# Nanobody design against an Arenibacter response regulator

The target is a response regulator from Arenibacter, or possibly one domain of it. The site is a surface formed by helices and neighbouring loops.

Target sequence: MIPLVYIIDDDLVSQFATQYRLKQAIGECSLVSFDSAKEGLKGFIDQLTDGKKLPDILFLDLEMPNMDGWEFLKEFRNIHNNNIPTEIYVLSAFANAEDRKKVKNHPMVKGYFNKPLTLVDAKKIVINKQKVKLSSD

Starting nanobody (VHH): QVQLQESGGGLVQSGGSLRLSCAASRNINILFLIGWYRQAPGNQRELVASILSSGLTFYVDSVKGRFTISRDIAENTVYLQMNSLNPEDTAVYYCKGFILTDTGVLSYWGKGTQVTVSS

Numbering is sequential along each chain and follows no antibody scheme. Every structure and every effect on binding described here is computed, not measured.

At the start, the binder's CDR2 rests Leu52 on target Ile45 and Phe58 across target Lys38, Leu41, Lys42 and Ile45, while its Ser54 and Leu56 meet target Glu75. CDR3 reaches target Leu48, Thr49, Ile79 and Asn81, and CDR1's Phe32 lies against target Leu48 and Ile79. All mutations are in the binder, and each round is built on and compared with the running best.

## Round 1

Together, T57Y, F98Q, D102Q and V105F are predicted to be strongly deleterious. Beforehand, the backbone of binder Thr57 hydrogen-bonds to target Lys38. In CDR3, Phe98 rests on target Thr49, Val105 rests on target Leu48, and Asp102 grazes target Asn81 and Asn83. The variant cannot be placed reliably, so lost packing at 98 and crowding at 105 are only possible explanations.

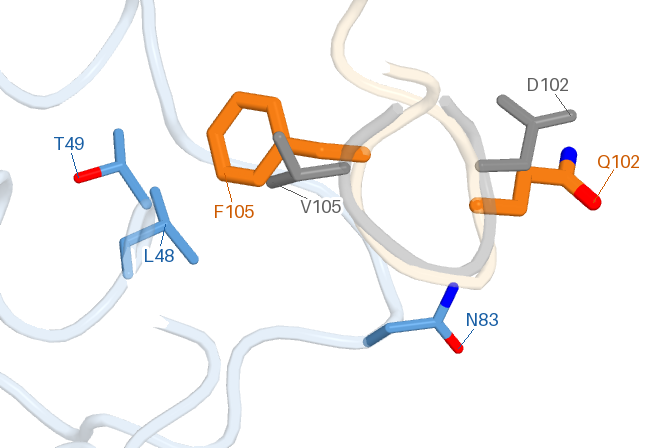
V105F and D102Q, with old side chains in gray, new ones in orange, and target Leu48, Thr49 and Asn83 in blue. These views use one predicted model apiece and draw its polar contacts as dashes; a bond that most other predictions lack is treated as absent in the text.

## Round 2

L33G with L52V is also predicted to be strongly deleterious. CDR1's Leu33 only brushes target Ile45 and Thr49, whereas CDR2's Leu52 sits against that isoleucine. No dependable pose emerges, but both mutations remove nonpolar bulk and may leave this hydrophobic spot poorly covered.

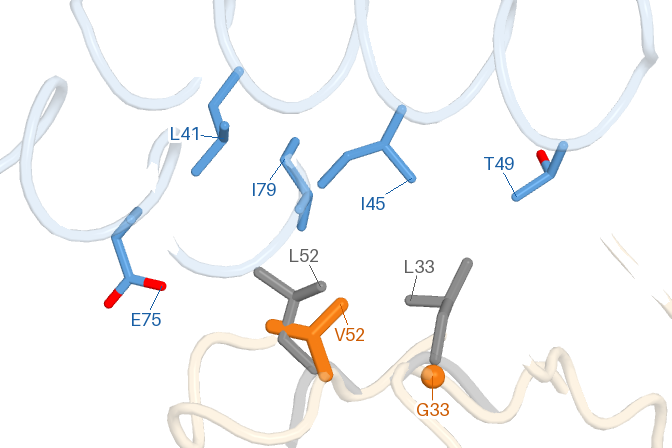
L52V and L33G, overlaid on the earlier pose, near target Leu41, Ile45, Thr49 and Ile79.

## Round 3

The pair T57A and T101L is predicted to be deleterious. Both binder threonines make backbone hydrogen bonds, Thr57 to target Lys38 and Thr101 to target Asn81. Such bonds need not depend on the side chain, and the variant's pose is uncertain, so the contacts do not explain the loss. The starting design remains the running best.

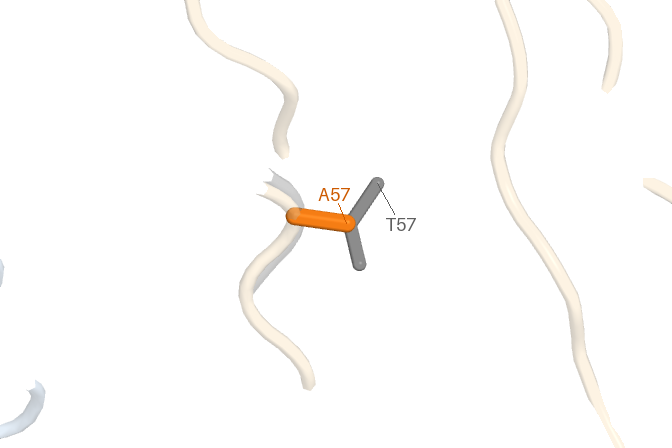
T57A, with no target residue near enough to draw.

## Round 4

F98H and L100Y, both in CDR3, are predicted to be strongly beneficial and enter the running best. Binder His98 keeps the contact with target Thr49. Where binder Leu100 lay against target Ile79, Tyr100 lies against target Leu48 and Asn81 and hydrogen-bonds to the Ile79 backbone.

Elsewhere in the binder, Phe32 trades target Ile79 for Thr49, Leu52 gains target Ile79, and Thr101 loses its bond to target Asn81. Tyrosine's ring and hydroxyl plausibly suit this boundary between nonpolar side chains and a polar loop, though neither mutation is tested alone.

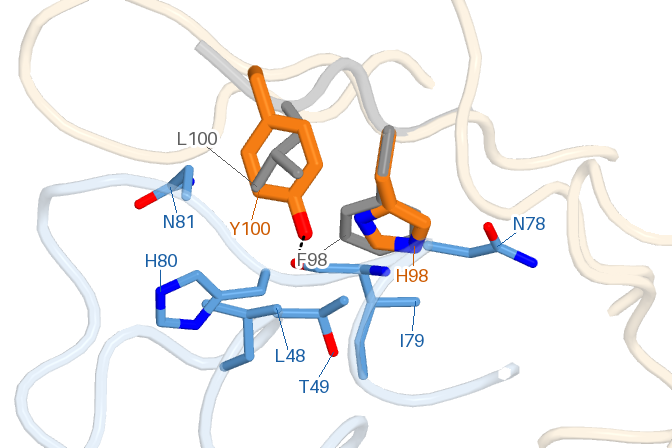
L100Y and F98H beside target Leu48, Thr49, Ile79 and Asn81.

## Round 5

Combining S54N and T57Q in CDR2 is predicted to be strongly deleterious. In the running best, binder Ser54 hydrogen-bonds to target Glu75, and the backbone of binder Thr57 to target Lys38. The longer amides may disturb that geometry, but there is no trustworthy pose to confirm it.

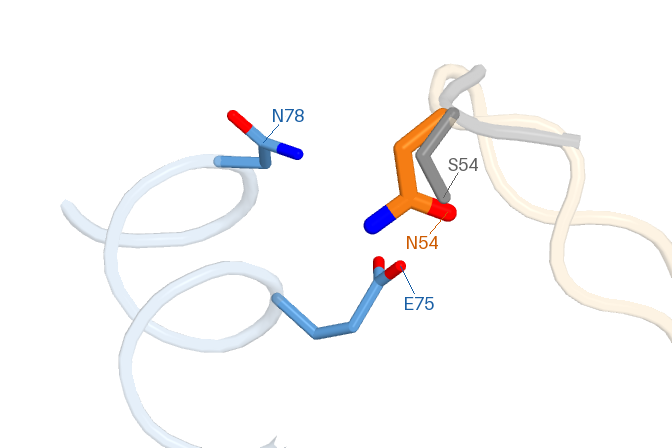
S54N, superimposed on the earlier pose, with target Glu75 and Asn78.

## Round 6

The reversion H98F, paired with D102S, is predicted to be beneficial, and both are carried forward. Either ring at binder position 98 rests on target Thr49, and Ser102 keeps the backbone hydrogen bond to target Asn83 that Asp102 makes by this stage. The unchanged contacts leave the gain unexplained, although phenylalanine may better suit the threonine's methyl group.

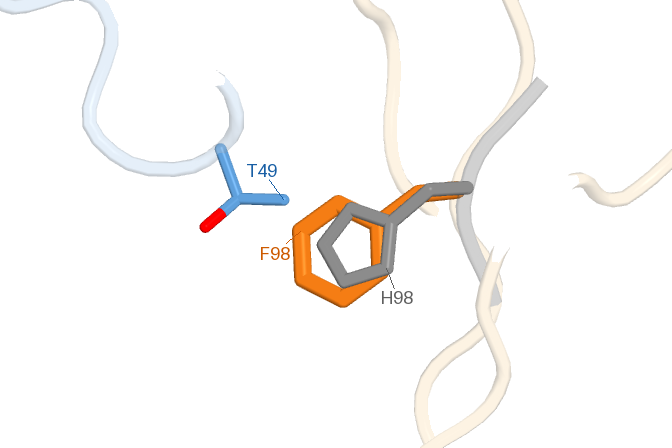
H98F next to target Thr49.

## Round 7

As a set, T57A, I99R, Y100L and L106P are predicted to be beneficial and join the running best. Binder Ala57 retains the backbone bond to target Lys38. Leu100 keeps packing against target Ile79 and Asn81 but gives up tyrosine's hydrogen bond and its contact with target Leu48. CDR3 positions 99 and 106 have no lasting target contact before or after.

The binder's Thr101 recovers its bond to target Asn81, its Phe32 returns from target Thr49 to Ile79, and its Leu56 gains target Met67. The benefit may come from how the loops settle, with no single mutation earning the credit. Tolerance of Ala57 here casts suspicion on T101L in round 3.

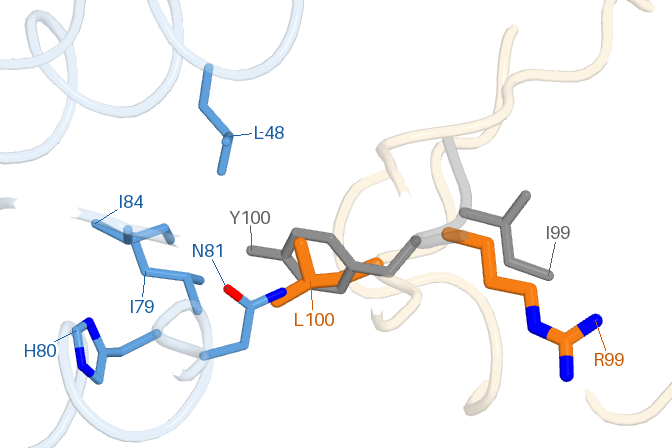
Y100L and I99R with target Leu48, Ile79, His80, Asn81 and Ile84.

## Round 8

L33V, L56K, L100D and T101V are predicted to be strongly deleterious, and the variant has no reliable placement. Before mutation, binder Leu33 contacts target Ile45, Leu56 spans target Lys38, Met67 and Glu75, Leu100 covers target Ile79 and Asn81, and Thr101 bonds to that asparagine. Putting charges in place of two packed leucines is a likely cost, since burial strips them of water.

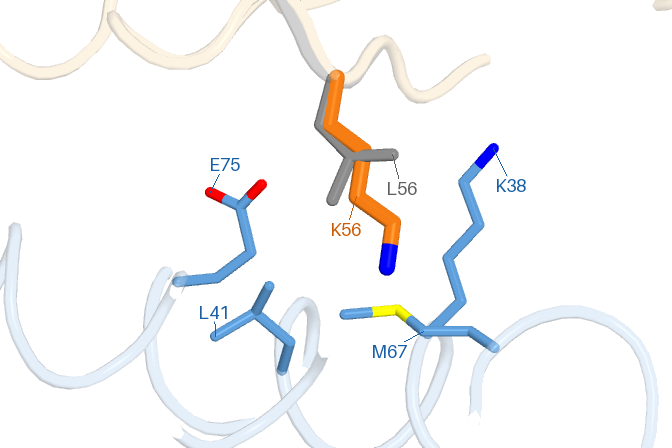
L56K, overlaid on the earlier pose, among target Lys38, Leu41, Met67 and Glu75.

## Round 9

S54R with L56I is predicted to be neutral, so the running best stands. Binder Arg54 replaces serine's hydrogen bond to target Glu75 with a salt bridge and lies along target Lys74, Glu75 and Asn78, close to the lysine's like charge. Binder Ile56 keeps target Met67 and Glu75 but loses Lys38.

The binder also adds packing from Phe32 to target Thr49 and from Leu52 to target Leu41, plus a hydrogen bond from Ser53 to target Asn78. Repulsion and lost packing may cancel these gains.

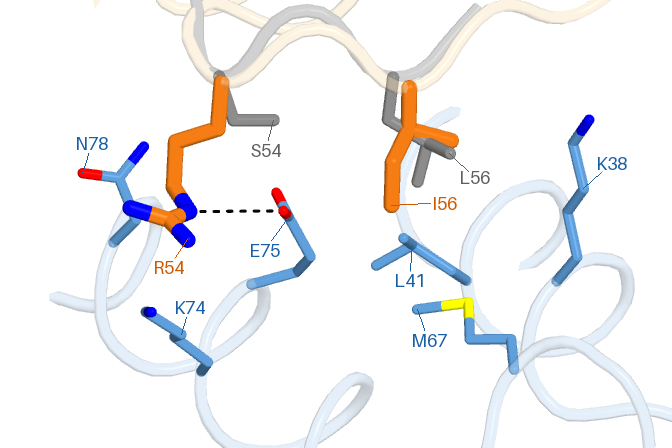
L56I and S54R with target Lys38, Met67, Lys74, Glu75 and Asn78.

## Round 10

The combination L33D, L52E, F98L and L100N is predicted to be strongly deleterious. It replaces the binder leucines on target Ile45 with acids, removes the ring on target Thr49, and puts an amide in place of the leucine on target Ile79 and Asn81. The new pose is unresolved, but carboxylates are probably poor partners for isoleucine.

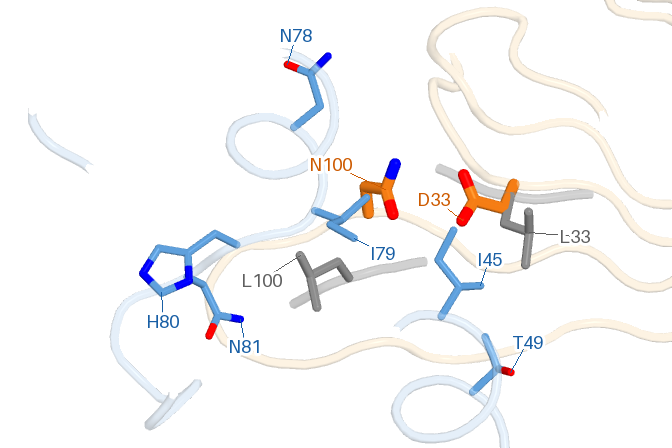
L100N and L33D, placed on the earlier pose, near target Ile45, Thr49, Ile79 and Asn81.

## Round 11

F58L and F98Y are predicted to be strongly deleterious. Binder Leu58 still reaches target Lys38 and Lys42 but loses phenylalanine's contacts with Leu41 and Ile45. Binder Tyr98 stays on target Thr49, and a new salt bridge from binder Lys64 to target Glu39 does not compensate. Lost hydrophobic packing at 58 seems the likelier cause, although the added hydroxyl at 98 may contribute.

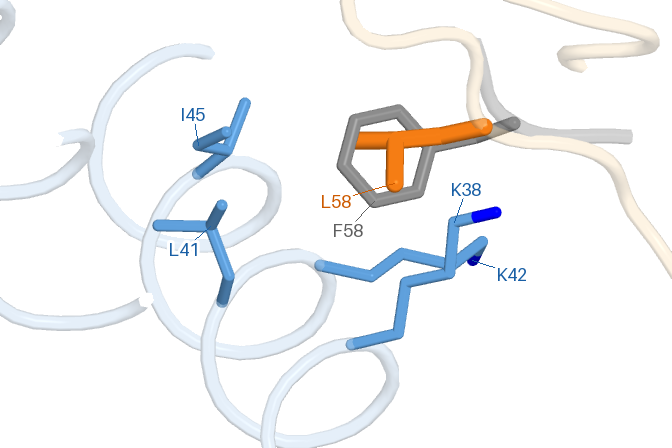
F58L against target Lys38, Leu41, Lys42 and Ile45.

## Round 12

Pairing L52V with F98S is predicted to be strongly deleterious. Packing gives way to glancing contact at both binder positions: Val52 only skims target Ile45 and Glu75, and Ser98 hardly reaches target Thr49. Binder Val105 picks up that threonine, but the smaller side chains apparently leave the interface underfilled.

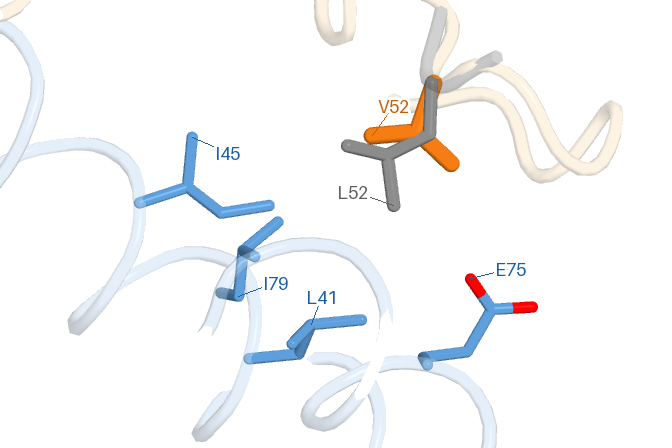
L52V with target Leu41, Ile45, Glu75 and Ile79.

## Round 13

L56S plus T101Y is predicted to be strongly deleterious, and the binder adopts a different pose. Its Ser56 holds none of leucine's contacts with target Lys38, Met67 and Glu75. Its Tyr101 lacks the backbone bond to target Asn81 and instead grazes target Arg21 and Pro116, outside the site. Either lost packing or added bulk could drive the move.

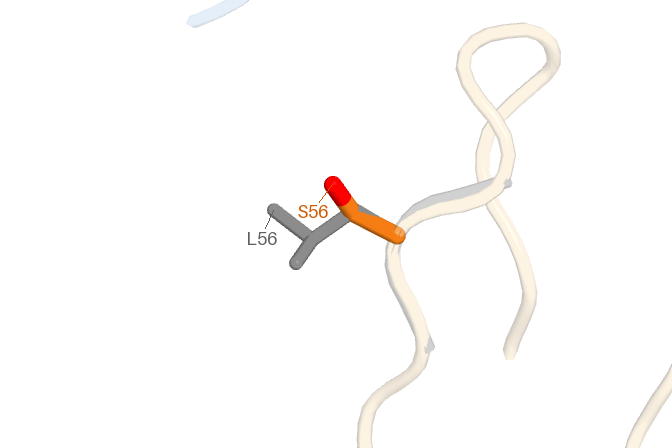
L56S, with the old binder laid onto the new pose and no target residue close enough to draw.

## Round 14

The CDR2 mutations L52Y and F58N are predicted to be strongly deleterious. Both original side chains rest on target Ile45, with Phe58 also covering target Lys38, Leu41 and Lys42. The variant finds no convincing pose; tyrosine may be too bulky, and asparagine too small and polar.

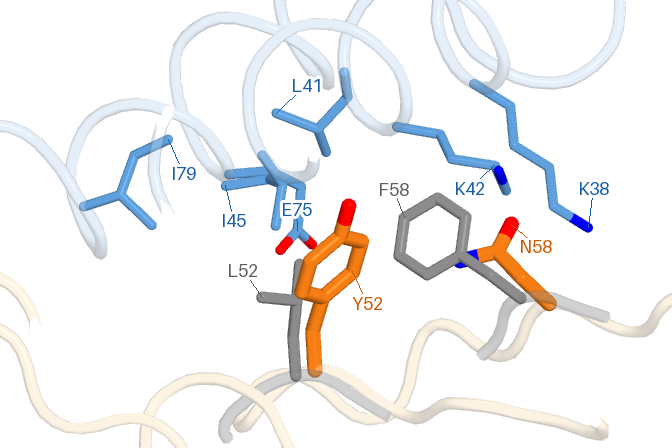
L52Y and F58N near target Lys38, Leu41, Lys42, Ile45 and Ile79.

## Round 15

Introducing L52K and S102N is predicted to be strongly deleterious, with the binder's placement left uncertain. Its Ser102 bonds to target Asn83 through the backbone, as aspartate also did, so asparagine might be expected to fit. The likelier problem is a charge replacing binder Leu52 against target Ile45.

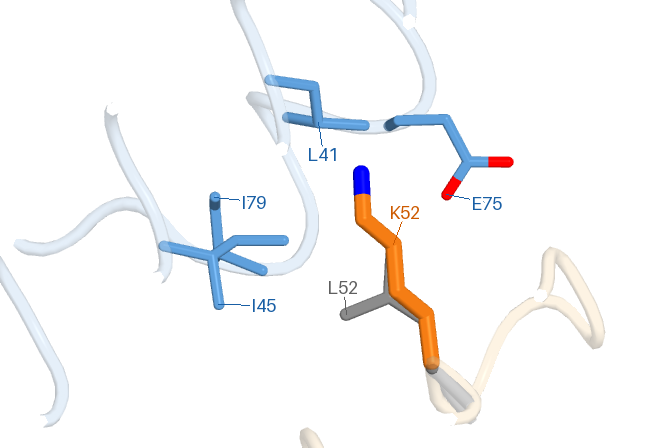
L52K, overlaid on the earlier pose, beside target Leu41, Ile45, Glu75 and Ile79.

## Round 16

F58D and F98S together are predicted to be strongly deleterious. They remove the binder's rings from the target's Lys38–Ile45 stretch and from its Thr49. No reliable pose results, consistent with small polar groups being unable to replace broad nonpolar packing.

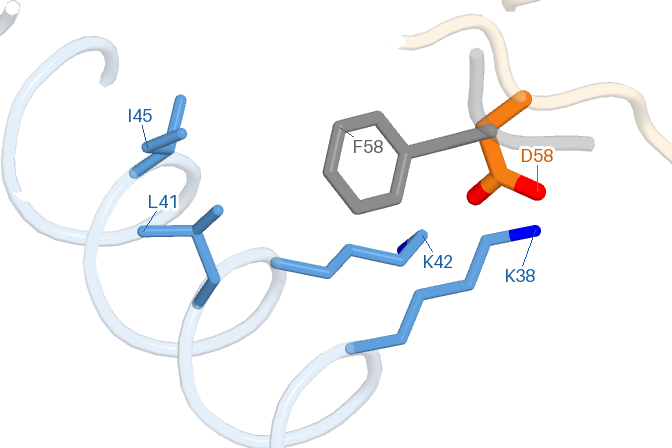
F58D with target Lys38, Leu41, Lys42 and Ile45.

## Round 17

S54Y with S102K is predicted to be strongly deleterious. Binder Tyr54 hydrogen-bonds to target Glu75 as serine did, adds a bond to its backbone, and lies against target Glu75 and Asn78. Binder Lys102 keeps the backbone bond to target Asn83, but neighbouring Thr101 loses its bond to target Asn81. That loss may matter, yet the contacts do not explain so large a decline.

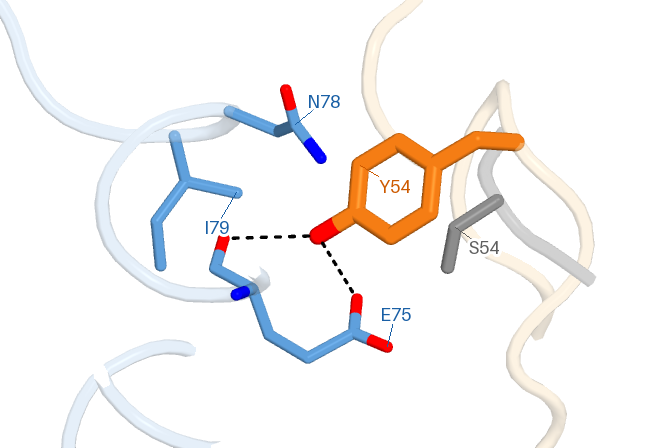
S54Y beside target Glu75, Asn78 and Ile79.

## The best design and what the target wants

The overall best comes from round 7 and differs from the start by T57A, I99R, D102S and L106P. Together these are predicted to be strongly beneficial, and the interface is modelled with confidence.

Final sequence: QVQLQESGGGLVQSGGSLRLSCAASRNINILFLIGWYRQAPGNQRELVASILSSGLAFYVDSVKGRFTISRDIAENTVYLQMNSLNPEDTAVYYCKGFRLTSTGVPSYWGKGTQVTVSS

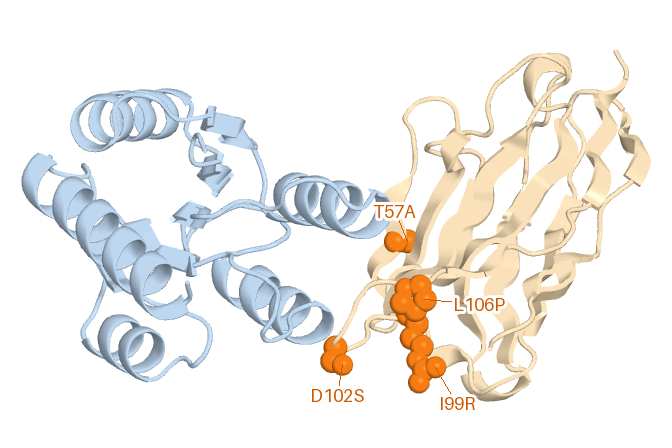
The whole final complex, with the target pale blue, the binder pale orange and side chains that differ from the start as orange spheres.

The predictions favor a hydrophobic core: binder Leu33, Leu52 and Phe58 around target Ile45, Phe98 on target Thr49, and Leu56 by target Met67. Binder Phe32, Leu100 and Val105 cover target Leu48 and Ile79, and tyrosine is also accommodated at 100.

At the rim, they favor a hydrogen-bond donor at binder position 54 for target Glu75, with serine sufficient. Binder Ala57, Thr101 and Ser102 have small side chains and make backbone bonds to target Lys38, Asn81 and Asn83, respectively.

Because mutations are always tested in groups, these preferences are inferences. On that basis, the predictions favor designs that avoid shrinking the core side chains, making them polar or charged, or adding bulk at 101, even when new contacts appear elsewhere.